# Substitutions in an antibody Fv against an MqsR family toxin

The target is a type II toxin-antitoxin system MqsR family toxin from Lactobacillaceae: MVNDIEIGMTLARLQTWVARDSFSVVDRQAKHAQAPNRSLIKLAVRDMLKTDFVRKDVDRDRPAEFVWIFITKYGDYYYIKFKFVTGPIKVKFISFHLARK

The starting Fv, numbered sequentially along each chain: VH: QVQLQQSGPEDVKPGASVKISCKASGYSFTGPKIEYNWVKQSPGKGLEWLAHILGLVYDDYNPSLKSRATLTVDKSSSTVYLELRSLTSEDSSVYYCARTDYSSDIYGMDYWGQGTTVTVSS VL: DIVMTQTPSSLPVSLGDQASISCRSSQSLQYNEDDYLLEWYLQKPGQSPKLLIYKASNRASGVPDRFSGSGSGTDFTLKISRVEAEDLGIYYCFQNIQRLRTFGAGTKLELK

The two are predicted to dock like this:
């Protein structure tokens, strides 16, 4: 299990960079929903909680790196999958989509 | 006690589709950290992980399915469905559903359905 | 893709024997300092698979203490201290550290 301190540090790091607009979104369609706009992403990420953490996965292409998975309620539930990257943009959202109704 | 009840056996012809159900009881079906997995067992080939749906929000698939599968959910009946399309004889197998609960420290598939036999005969 | 290699493929035993089954992964299954995402499943004849061991060494609920899991990194072992008739079946190791989850090919525990 990823411990509570690591989850908290990861979430704070994510929230810091997203608040600074230092993120990109992979433009893949969610099954039922359009990708959220950047304003919605910033608000949803601001309100994320440590208890929204689900798991991390080892990155397929870079085994020393992890991809982080949260499911957060912002109205309905959002599936949020991201990693930290090097460069001028610090966060890459691999998935950010709403559950289909 | 958590139980997963699957639909009965299917005999189908090549090119057809099948939709297998997995009905959950005994716990909340819709928990955000609940994952339903599908596992295939071919004669003589052991087990293969096929797909999952996490928190009823995110579904993902083994590339071996070649985009021929879709997971769907009916919340009112606490049921997950696996649809397989364009079936061939290689799809003749037993299909299991299994549950993982990430809110526990286990991270394993701790409850399994009884399996559904699909036979594709030409 | 992570390849899971089990040995042996078949393990003939007498009741009361010790049994040992090996699982090797093509890359590390380390999740954090303490945990490896390696599981063992038993499928008895005519039954669904059942979780025996999670995170390499922890017994699932209701699993007798004659079962023990060990290992780290890429090398893992399941041991049965005294085989009973109810232990016969096919044992599978499994990793879920990546998006694409994979099973080993299985080890059939059977009577001589």
């Amino acid at each position: 299990m990823v411990n509570d301190i690591e989850i908290g540090m990861t979430l704070a790091r994510l929230q810091t960079w997203v608040a600074r607009d230092s993120f990109s979104v992979v433009d893949r369609q969610a099954k039922h929903a359009q990708a959220p706009n950047r304003s919605l992403i910033k608000l949803a990420v601001r309100d994320m909680l440590k208890t929204d953490f689900v798991r991390k996965d080892v990155d397929r292409d870079r085994p020393a790196e992890f991809v982080w998975i949260f499911i957060t309620k912002y109205g309905d539930y959002y599936y949020i999958k991201f990693k930290f990257v090097t460069g001028p943009i610090k966060v890459k959202f691999i998935s950010f989509h709403l559950a289909r109704k | 006690q958590v139980q997963l009840q699957q639909s009965g056996p299917e005999d189908v012809k090549p090119g057809a589709s099948v939709k297998i159900s997995c009905k959950a009881s005994g716990y909340s079906f819709t928990g955000p950290k609940i994952e339903y997995n599908w596992v295939k067992q071919s004669p003589g080939k052991g087990l293969e992980w096929l797909a999952h749906i996490l928190g009823l929000v995110y579904d993902d698939y083994n590339p071996s399915l070649k985009s021929r599968a879709t997971l769907t959910v009916d919340k009112s009946s606490s049921t997950v469905y696996l649809e397989l399309r364009s079936l061939t004889s290689e799809d003749s197998s037993v299909y299991y559903c299994a549950r993982t609960d990430y809110s526990s420290d286990i991270y394993g598939m701790d409850y399994w359905g009884q399996g559904t036999t699909v036979t594709v005969s030409s | 893709d992570i390849v899971m290699t089990q040995t042996p493929s078949s393990l003939p035993v007498s009741l009361g024997d010790q049994a040992s089954i090996s699982c090797r992964s093509s890359q590390s299954l380390q999740y954090n300092e303490d945990d490896y995402l390696l599981e063992w499943y038993l499928q008895k004849p005519g039954q669904s698979p059942k979780l025996l061991i999670y995170k390499a060494s922890n017994r699932a609920s209701g699993v007798p203490d004659r079962f023990s899991g060990s290992g780290s990194g890429t090398d893992f072992t399941l041991k049965i201290s005294r085989v009973e008739a109810e232990d016969l079946g096919i044992y599978y190791c499994f990793q879920n550290i990546q998006r694409l989850r994979t099973f080993g090919a299985g080890t059939k525990l059977e009577l001589k």

All structures and outcomes here are computed rather than measured, and real binding may differ.

Design 1. VH S104I and Y107T alter CDR-H3, where Ser104 grazes target Met1, and Tyr107 lies against target Met1 and Arg55 and hydrogen-bonds to the Val54 backbone. This variant is predicted to bind far less well than the parent sequence. The model cannot place it reliably. Threonine is probably too short to replace the tyrosine, though Ile104 may share the blame.

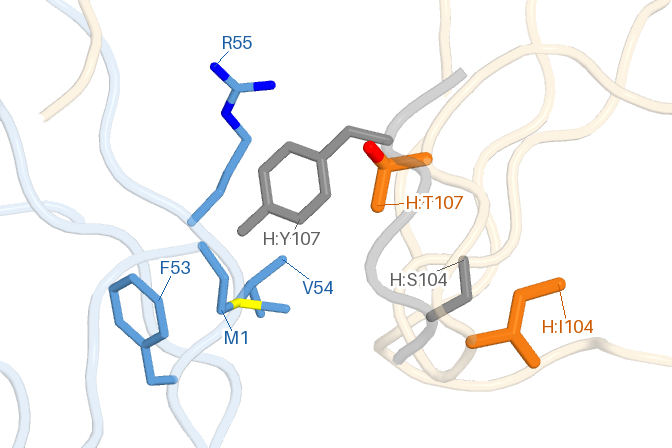
VH Y107T and S104I, overlaid on the parent's pose near target Met1, Val54 and Arg55, with old side chains gray, new ones orange and target residues blue. The close-ups each come from a single predicted structure, whose polar contacts are dashed; only those that persist from model to model count as bonds in the text.

Design 2. VH P32Y replaces a proline resting on target Ile71 and Tyr77, and VH Y102W a tyrosine that contacts target Val54 and Arg55 and hydrogen-bonds to the latter. The binding prediction is a loss. Tyr32 keeps only Ile71, Trp102 keeps only the Arg55 packing, and VH Tyr107 lets go of Val54 and Arg55. Either larger ring could be disturbing the fit.

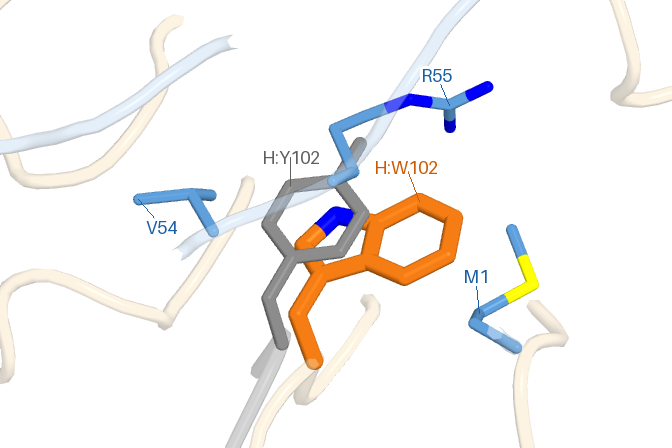
VH Y102W beside target Met1, Val54 and Arg55.

Design 3. VH L54A shortens a CDR-H2 leucine that sits against target Val54 and Ile71. Predicted binding drops steeply, and no dependable pose emerges. This lone substitution shows that the leucine matters, presumably because a methyl group cannot fill the space between those hydrophobic side chains.

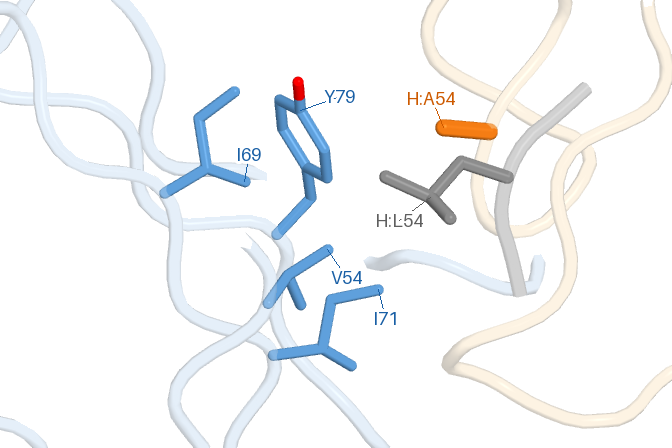
VH L54A with target Val54, Ile69, Ile71 and Tyr79.

Design 4. VH Y107V removes the tyrosine beside target Met1, Val54 and Arg55. VL Y31H replaces one that contacts target Val2 and Lys56 and has backbone hydrogen bonds with Lys56. Against the parent sequence, the variant is expected to bind much more weakly. Its placement is uncertain. Both changes shrink a contact surface, and a second setback without Tyr107 suggests, without proving, that this ring is needed.

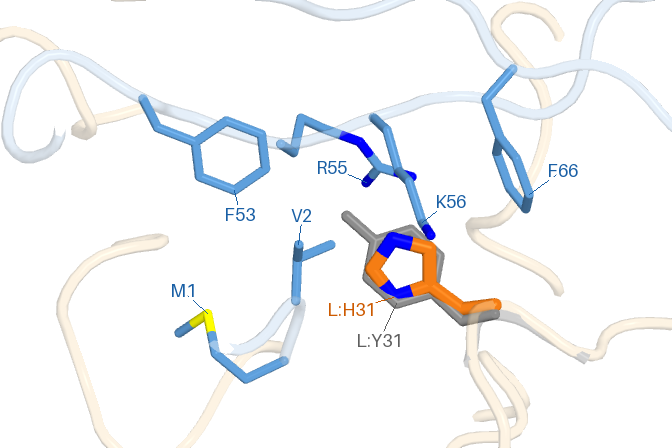
VL Y31H, overlaid on the parent's pose near target Val2 and Lys56.

Design 5. VH Y102D puts an acid in place of the ring on target Val54 and Arg55, while VL L37M changes a leucine that only brushes Arg55. The pair falls far short of the parent sequence in predicted binding. There is no trustworthy pose. Aspartate complements arginine in charge, but probably cannot supply the tyrosine's packing; the methionine's part is unknown.

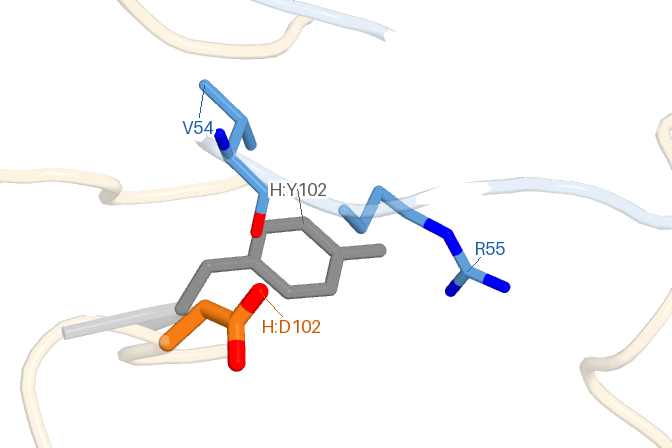
VH Y102D, overlaid on the parent's pose by target Val54 and Arg55.

Design 6. VH P32V changes the proline on target Ile71 and Tyr77, and VH V57I extends a valine touching target Tyr79 and Ala99. The computed result is a gain, and this becomes the parent sequence. Val32 keeps both contacts, while Ile57 keeps its own and adds Ile71. Modest aliphatic side chains seem to fill this hydrophobic patch well, although the credit cannot be divided. VL Arg99 now lies near the similarly charged target Lys81.

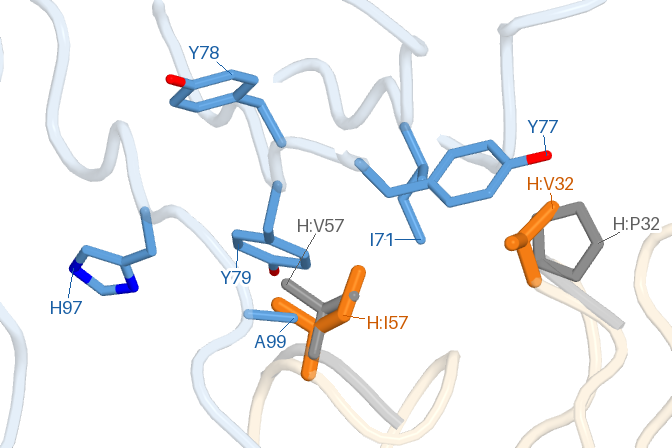
VH V57I and P32V among target Ile71, Tyr77, Tyr79 and Ala99.

Design 7. VH Y102E again replaces the ring on target Val54 and Arg55, and VL N96P replaces an asparagine with hydrogen bonds to Arg55, one from its backbone. Modelled binding falls sharply, leaving no reliable pose. Glutamate lacks the aromatic face, and proline restricts the backbone and has no polar side chain, so either could undo the hold on Arg55.

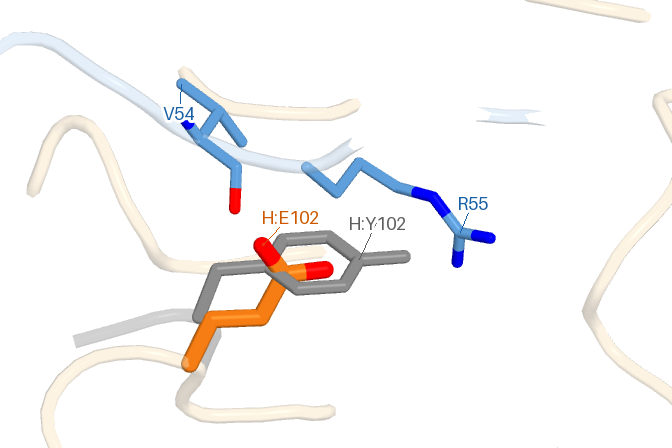
VH Y102E, overlaid on the parent's pose next to target Val54 and Arg55.

Design 8. VL N96D charges that same asparagine, and VL R101K replaces an arginine lying close to target Arg55. Of variant and parent, the variant is the weaker predicted binder. Asp96 keeps the backbone hydrogen bond and forms a salt bridge with Arg55, Lys101 makes no lasting contact, and VL Arg99 is no longer close to target Lys81. The electrostatics look better, so the contacts do not explain the loss.

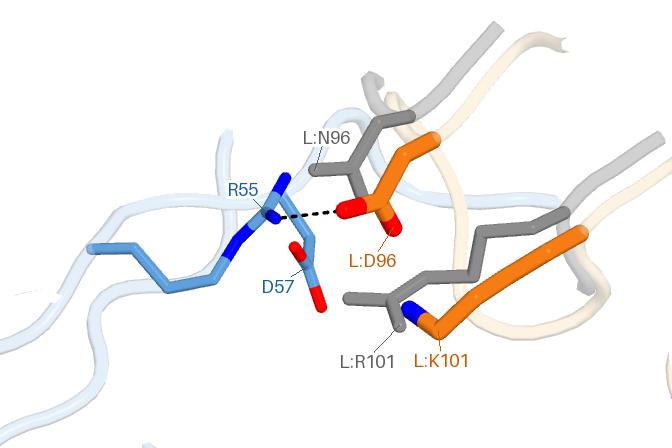
VL N96D and R101K with target Arg55 and Asp57.

Design 9. VL R99L removes the positive charge near target Lys81, and VL L100P replaces a CDR-L3 leucine with no stable target contact. This variant outperforms the parent sequence in predicted binding, and both substitutions are kept. The Leu99 backbone hydrogen-bonds to target Arg60, which Pro100 just reaches. VL Gln98 gains a hydrogen bond to the target Asp59 backbone, VL Tyr31 meets target Met1, and VH Asp60 forms a salt bridge with Arg60. Less repulsion and a stiffer loop may both help.

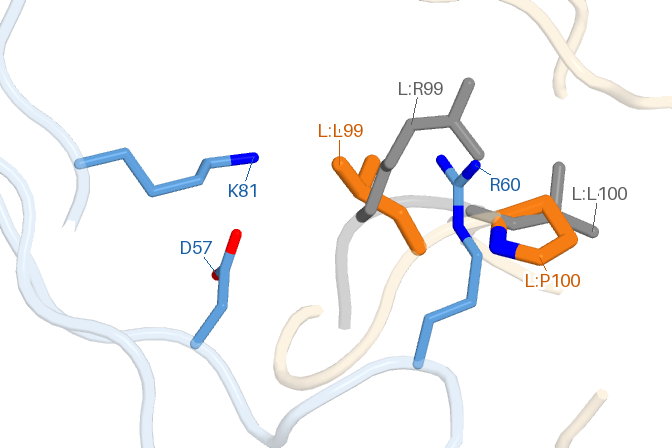
VL R99L and L100P near target Asp57, Arg60 and Lys81.

Design 10. VL L37D changes the leucine at the edge of target Arg55. VL Q98I replaces the glutamine that lies on target Val58 and Arg60 and bonds to the Asp59 backbone. The prediction is a large loss. Ile98 preserves the packing but not the hydrogen bond. Asp37 pairs with Arg55, yet VH Tyr107 loses its packing there and VL Asn96 loses a hydrogen bond. The new acid may draw Arg55 away from its established partners.

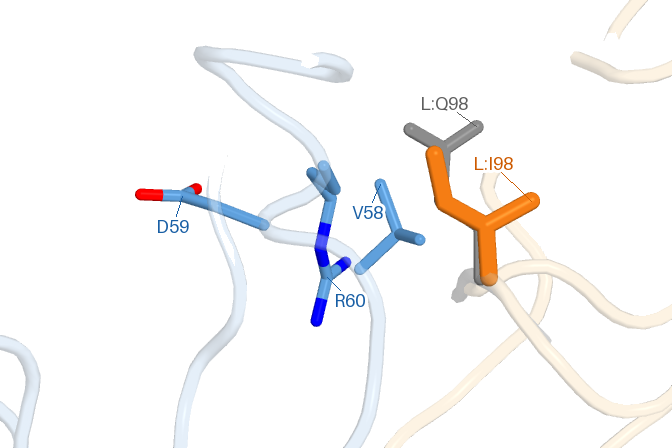
VL Q98I with target Val58, Asp59 and Arg60.

Design 11. VH S104T alters a serine now without persistent target contact, and VL I97Y an isoleucine that packs against target Val58 and pairs with it backbone to backbone. Expected binding drops a long way. Thr104 still makes no steady contact. Tyr97 touches Val58 and reaches target Phe66, but the backbone pairing disappears, as do the VL Gln98 contacts with target Asp59 and Arg60. The bulky ring probably pushes CDR-L3 out of register.

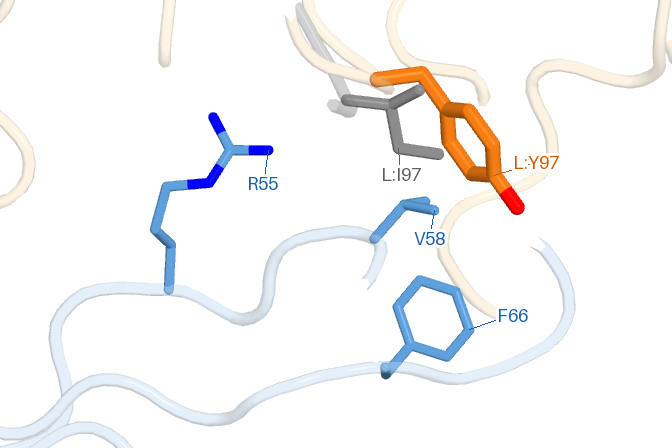
VL I97Y among target Arg55, Val58 and Phe66.

Design 12. VH Y58M replaces a ring lying on target Tyr79 and His97, and VH D59Y an aspartate whose backbone hydrogen-bonds to target Lys31. The variant is computed to bind more weakly than the parent sequence. Met58 retains only Tyr79, Tyr59 trades the Lys31 bond for packing on target Arg100, and the VH Asp60 salt bridge is lost. A flexible methionine may cover this aromatic surface less well, but its effect is not isolated.

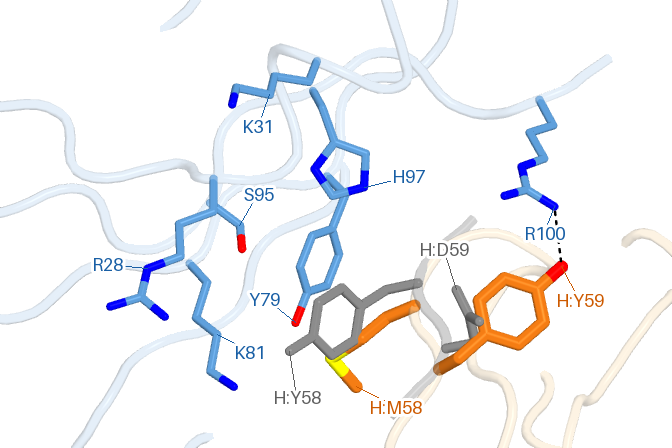
VH Y58M and D59Y near target Lys31, Tyr79, His97 and Arg100.

Design 13. VH Y58H alone changes the tyrosine on target Tyr79 and His97. It surpasses the parent sequence in modelled binding and is carried forward. His58 keeps both contacts and adds a hydrogen bond to His97, so a compact polar ring seems to suit the site. The salt bridge from VH Asp60 to target Arg60 is lost here too, and appears dispensable.

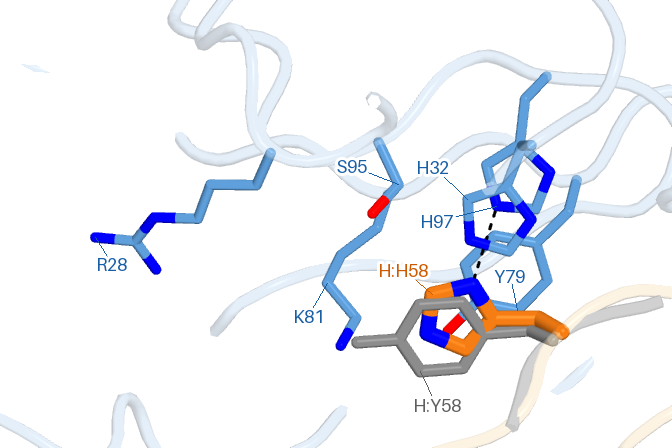
VH Y58H beside target Tyr79 and His97.

Design 14. VL L99V shortens a leucine that now only skims target Asp57, Arg60 and Lys81. The predicted effect on binding is essentially nil, so the leucine stays. Val99 settles against Arg60 and VL Ile97 picks up target Phe66, with no evident benefit. Either uncharged side chain seems adequate at this peripheral position.

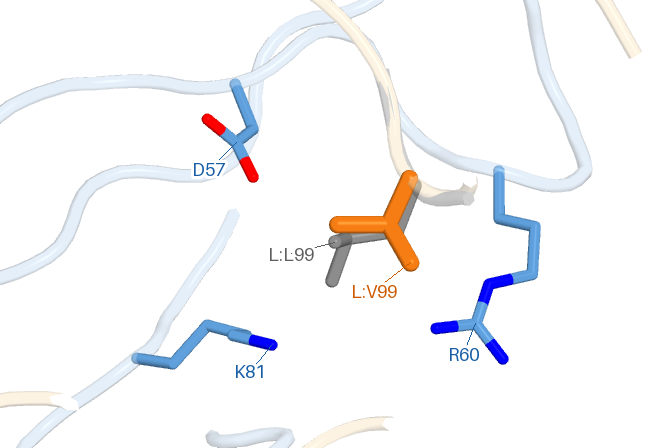
VL L99V with target Asp57, Arg60 and Lys81.

Design 15. VH L54W enlarges the leucine now nestled against target Val54, Ile71 and Tyr79, and VL E33I replaces a glutamate glancing off target Val2. Computed binding declines heavily. Trp54 keeps Val54 but exchanges Ile71 and Tyr79 for Arg55, while Ile33 finds no steady partner. Taken with L54A, this suggests a site sized for leucine, though E33I may contribute.

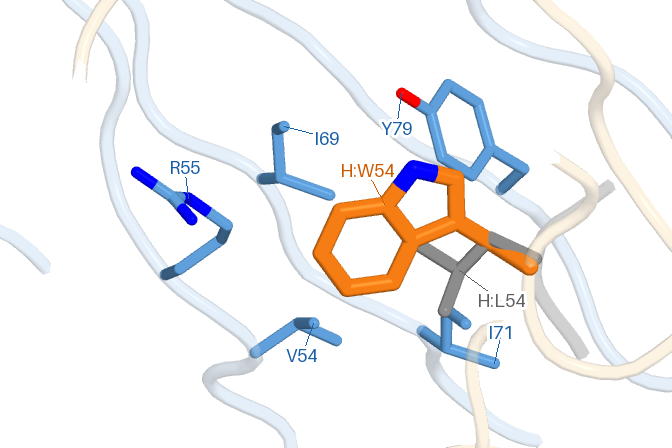
VH L54W among target Val54, Arg55, Ile71 and Tyr79.

Design 16. VH I57K replaces the isoleucine on target Ile71, Tyr77, Tyr79 and Ala99, and VH H58F the histidine that touches target Tyr79 and bonds to His97. Compared with the parent sequence, the variant should bind far more weakly, according to the model. Lys57 keeps only Ala99 of that patch and lies against the positive target Arg100. Phe58 keeps the ring packing and adds Ala99, but lacks the hydrogen bond. Lost packing, repulsion and the missing bond could all contribute.

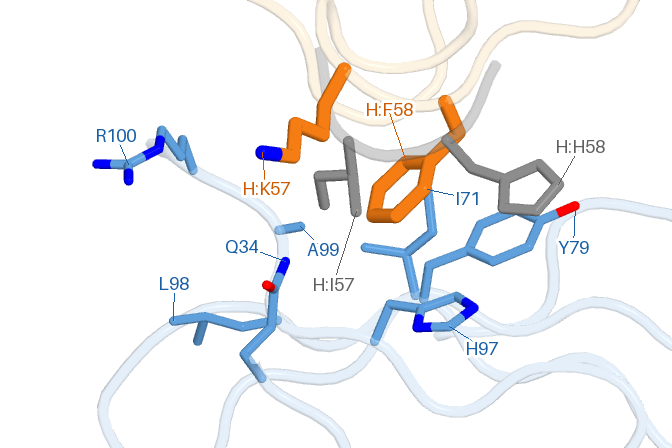
VH I57K and H58F near target Ile71, Tyr79, His97, Ala99 and Arg100.

The best overall is design 13, which carries VH P32V, V57I and Y58H with VL R99L and L100P. It has a confidently modelled interface and is predicted to bind far better than the starting Fv.

Its sequence is: VH: QVQLQQSGPEDVKPGASVKISCKASGYSFTGVKIEYNWVKQSPGKGLEWLAHILGLIHDDYNPSLKSRATLTVDKSSSTVYLELRSLTSEDSSVYYCARTDYSSDIYGMDYWGQGTTVTVSS VL: DIVMTQTPSSLPVSLGDQASISCRSSQSLQYNEDDYLLEWYLQKPGQSPKLLIYKASNRASGVPDRFSGSGSGTDFTLKISRVEAEDLGIYYCFQNIQLPRTFGAGTKLELK

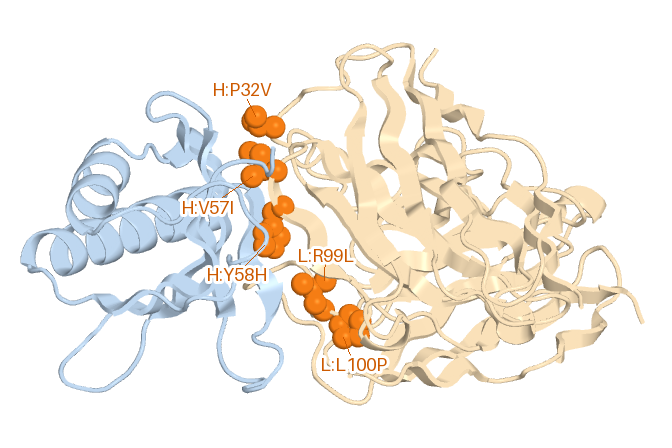
The whole final complex, with the target pale blue, the binder pale orange and side chains that differ from the start as orange spheres.

The predictions favor medium-sized aliphatic side chains on the hydrophobic patch of target Val54, Ile71, Tyr77, Tyr79 and Ala99: valine at VH 32, leucine at VH 54 and isoleucine at VH 57. Beside them, histidine at VH 58 offers both a ring and a hydrogen bond to target His97.

Along target Val54 to Arg60, they favor keeping VH Tyr102 and Tyr107 and VL Tyr31, Asn96, Ile97 and Gln98, which combine packing with hydrogen bonds, many involving backbone atoms. An uncharged VL 99 together with Pro100 also fares well. Most of these preferences rest on paired substitutions; only VH Leu54 over alanine and VH His58 over tyrosine are isolated.

The predictions argue against shrinking VH Leu54, forcing large rings into VH 32, VH 54 or VL 97, and placing positive charge near target Lys81 or Arg100. Nor do they reward adding acids around target Arg55: every design that does so loses predicted binding, even when the salt bridge forms.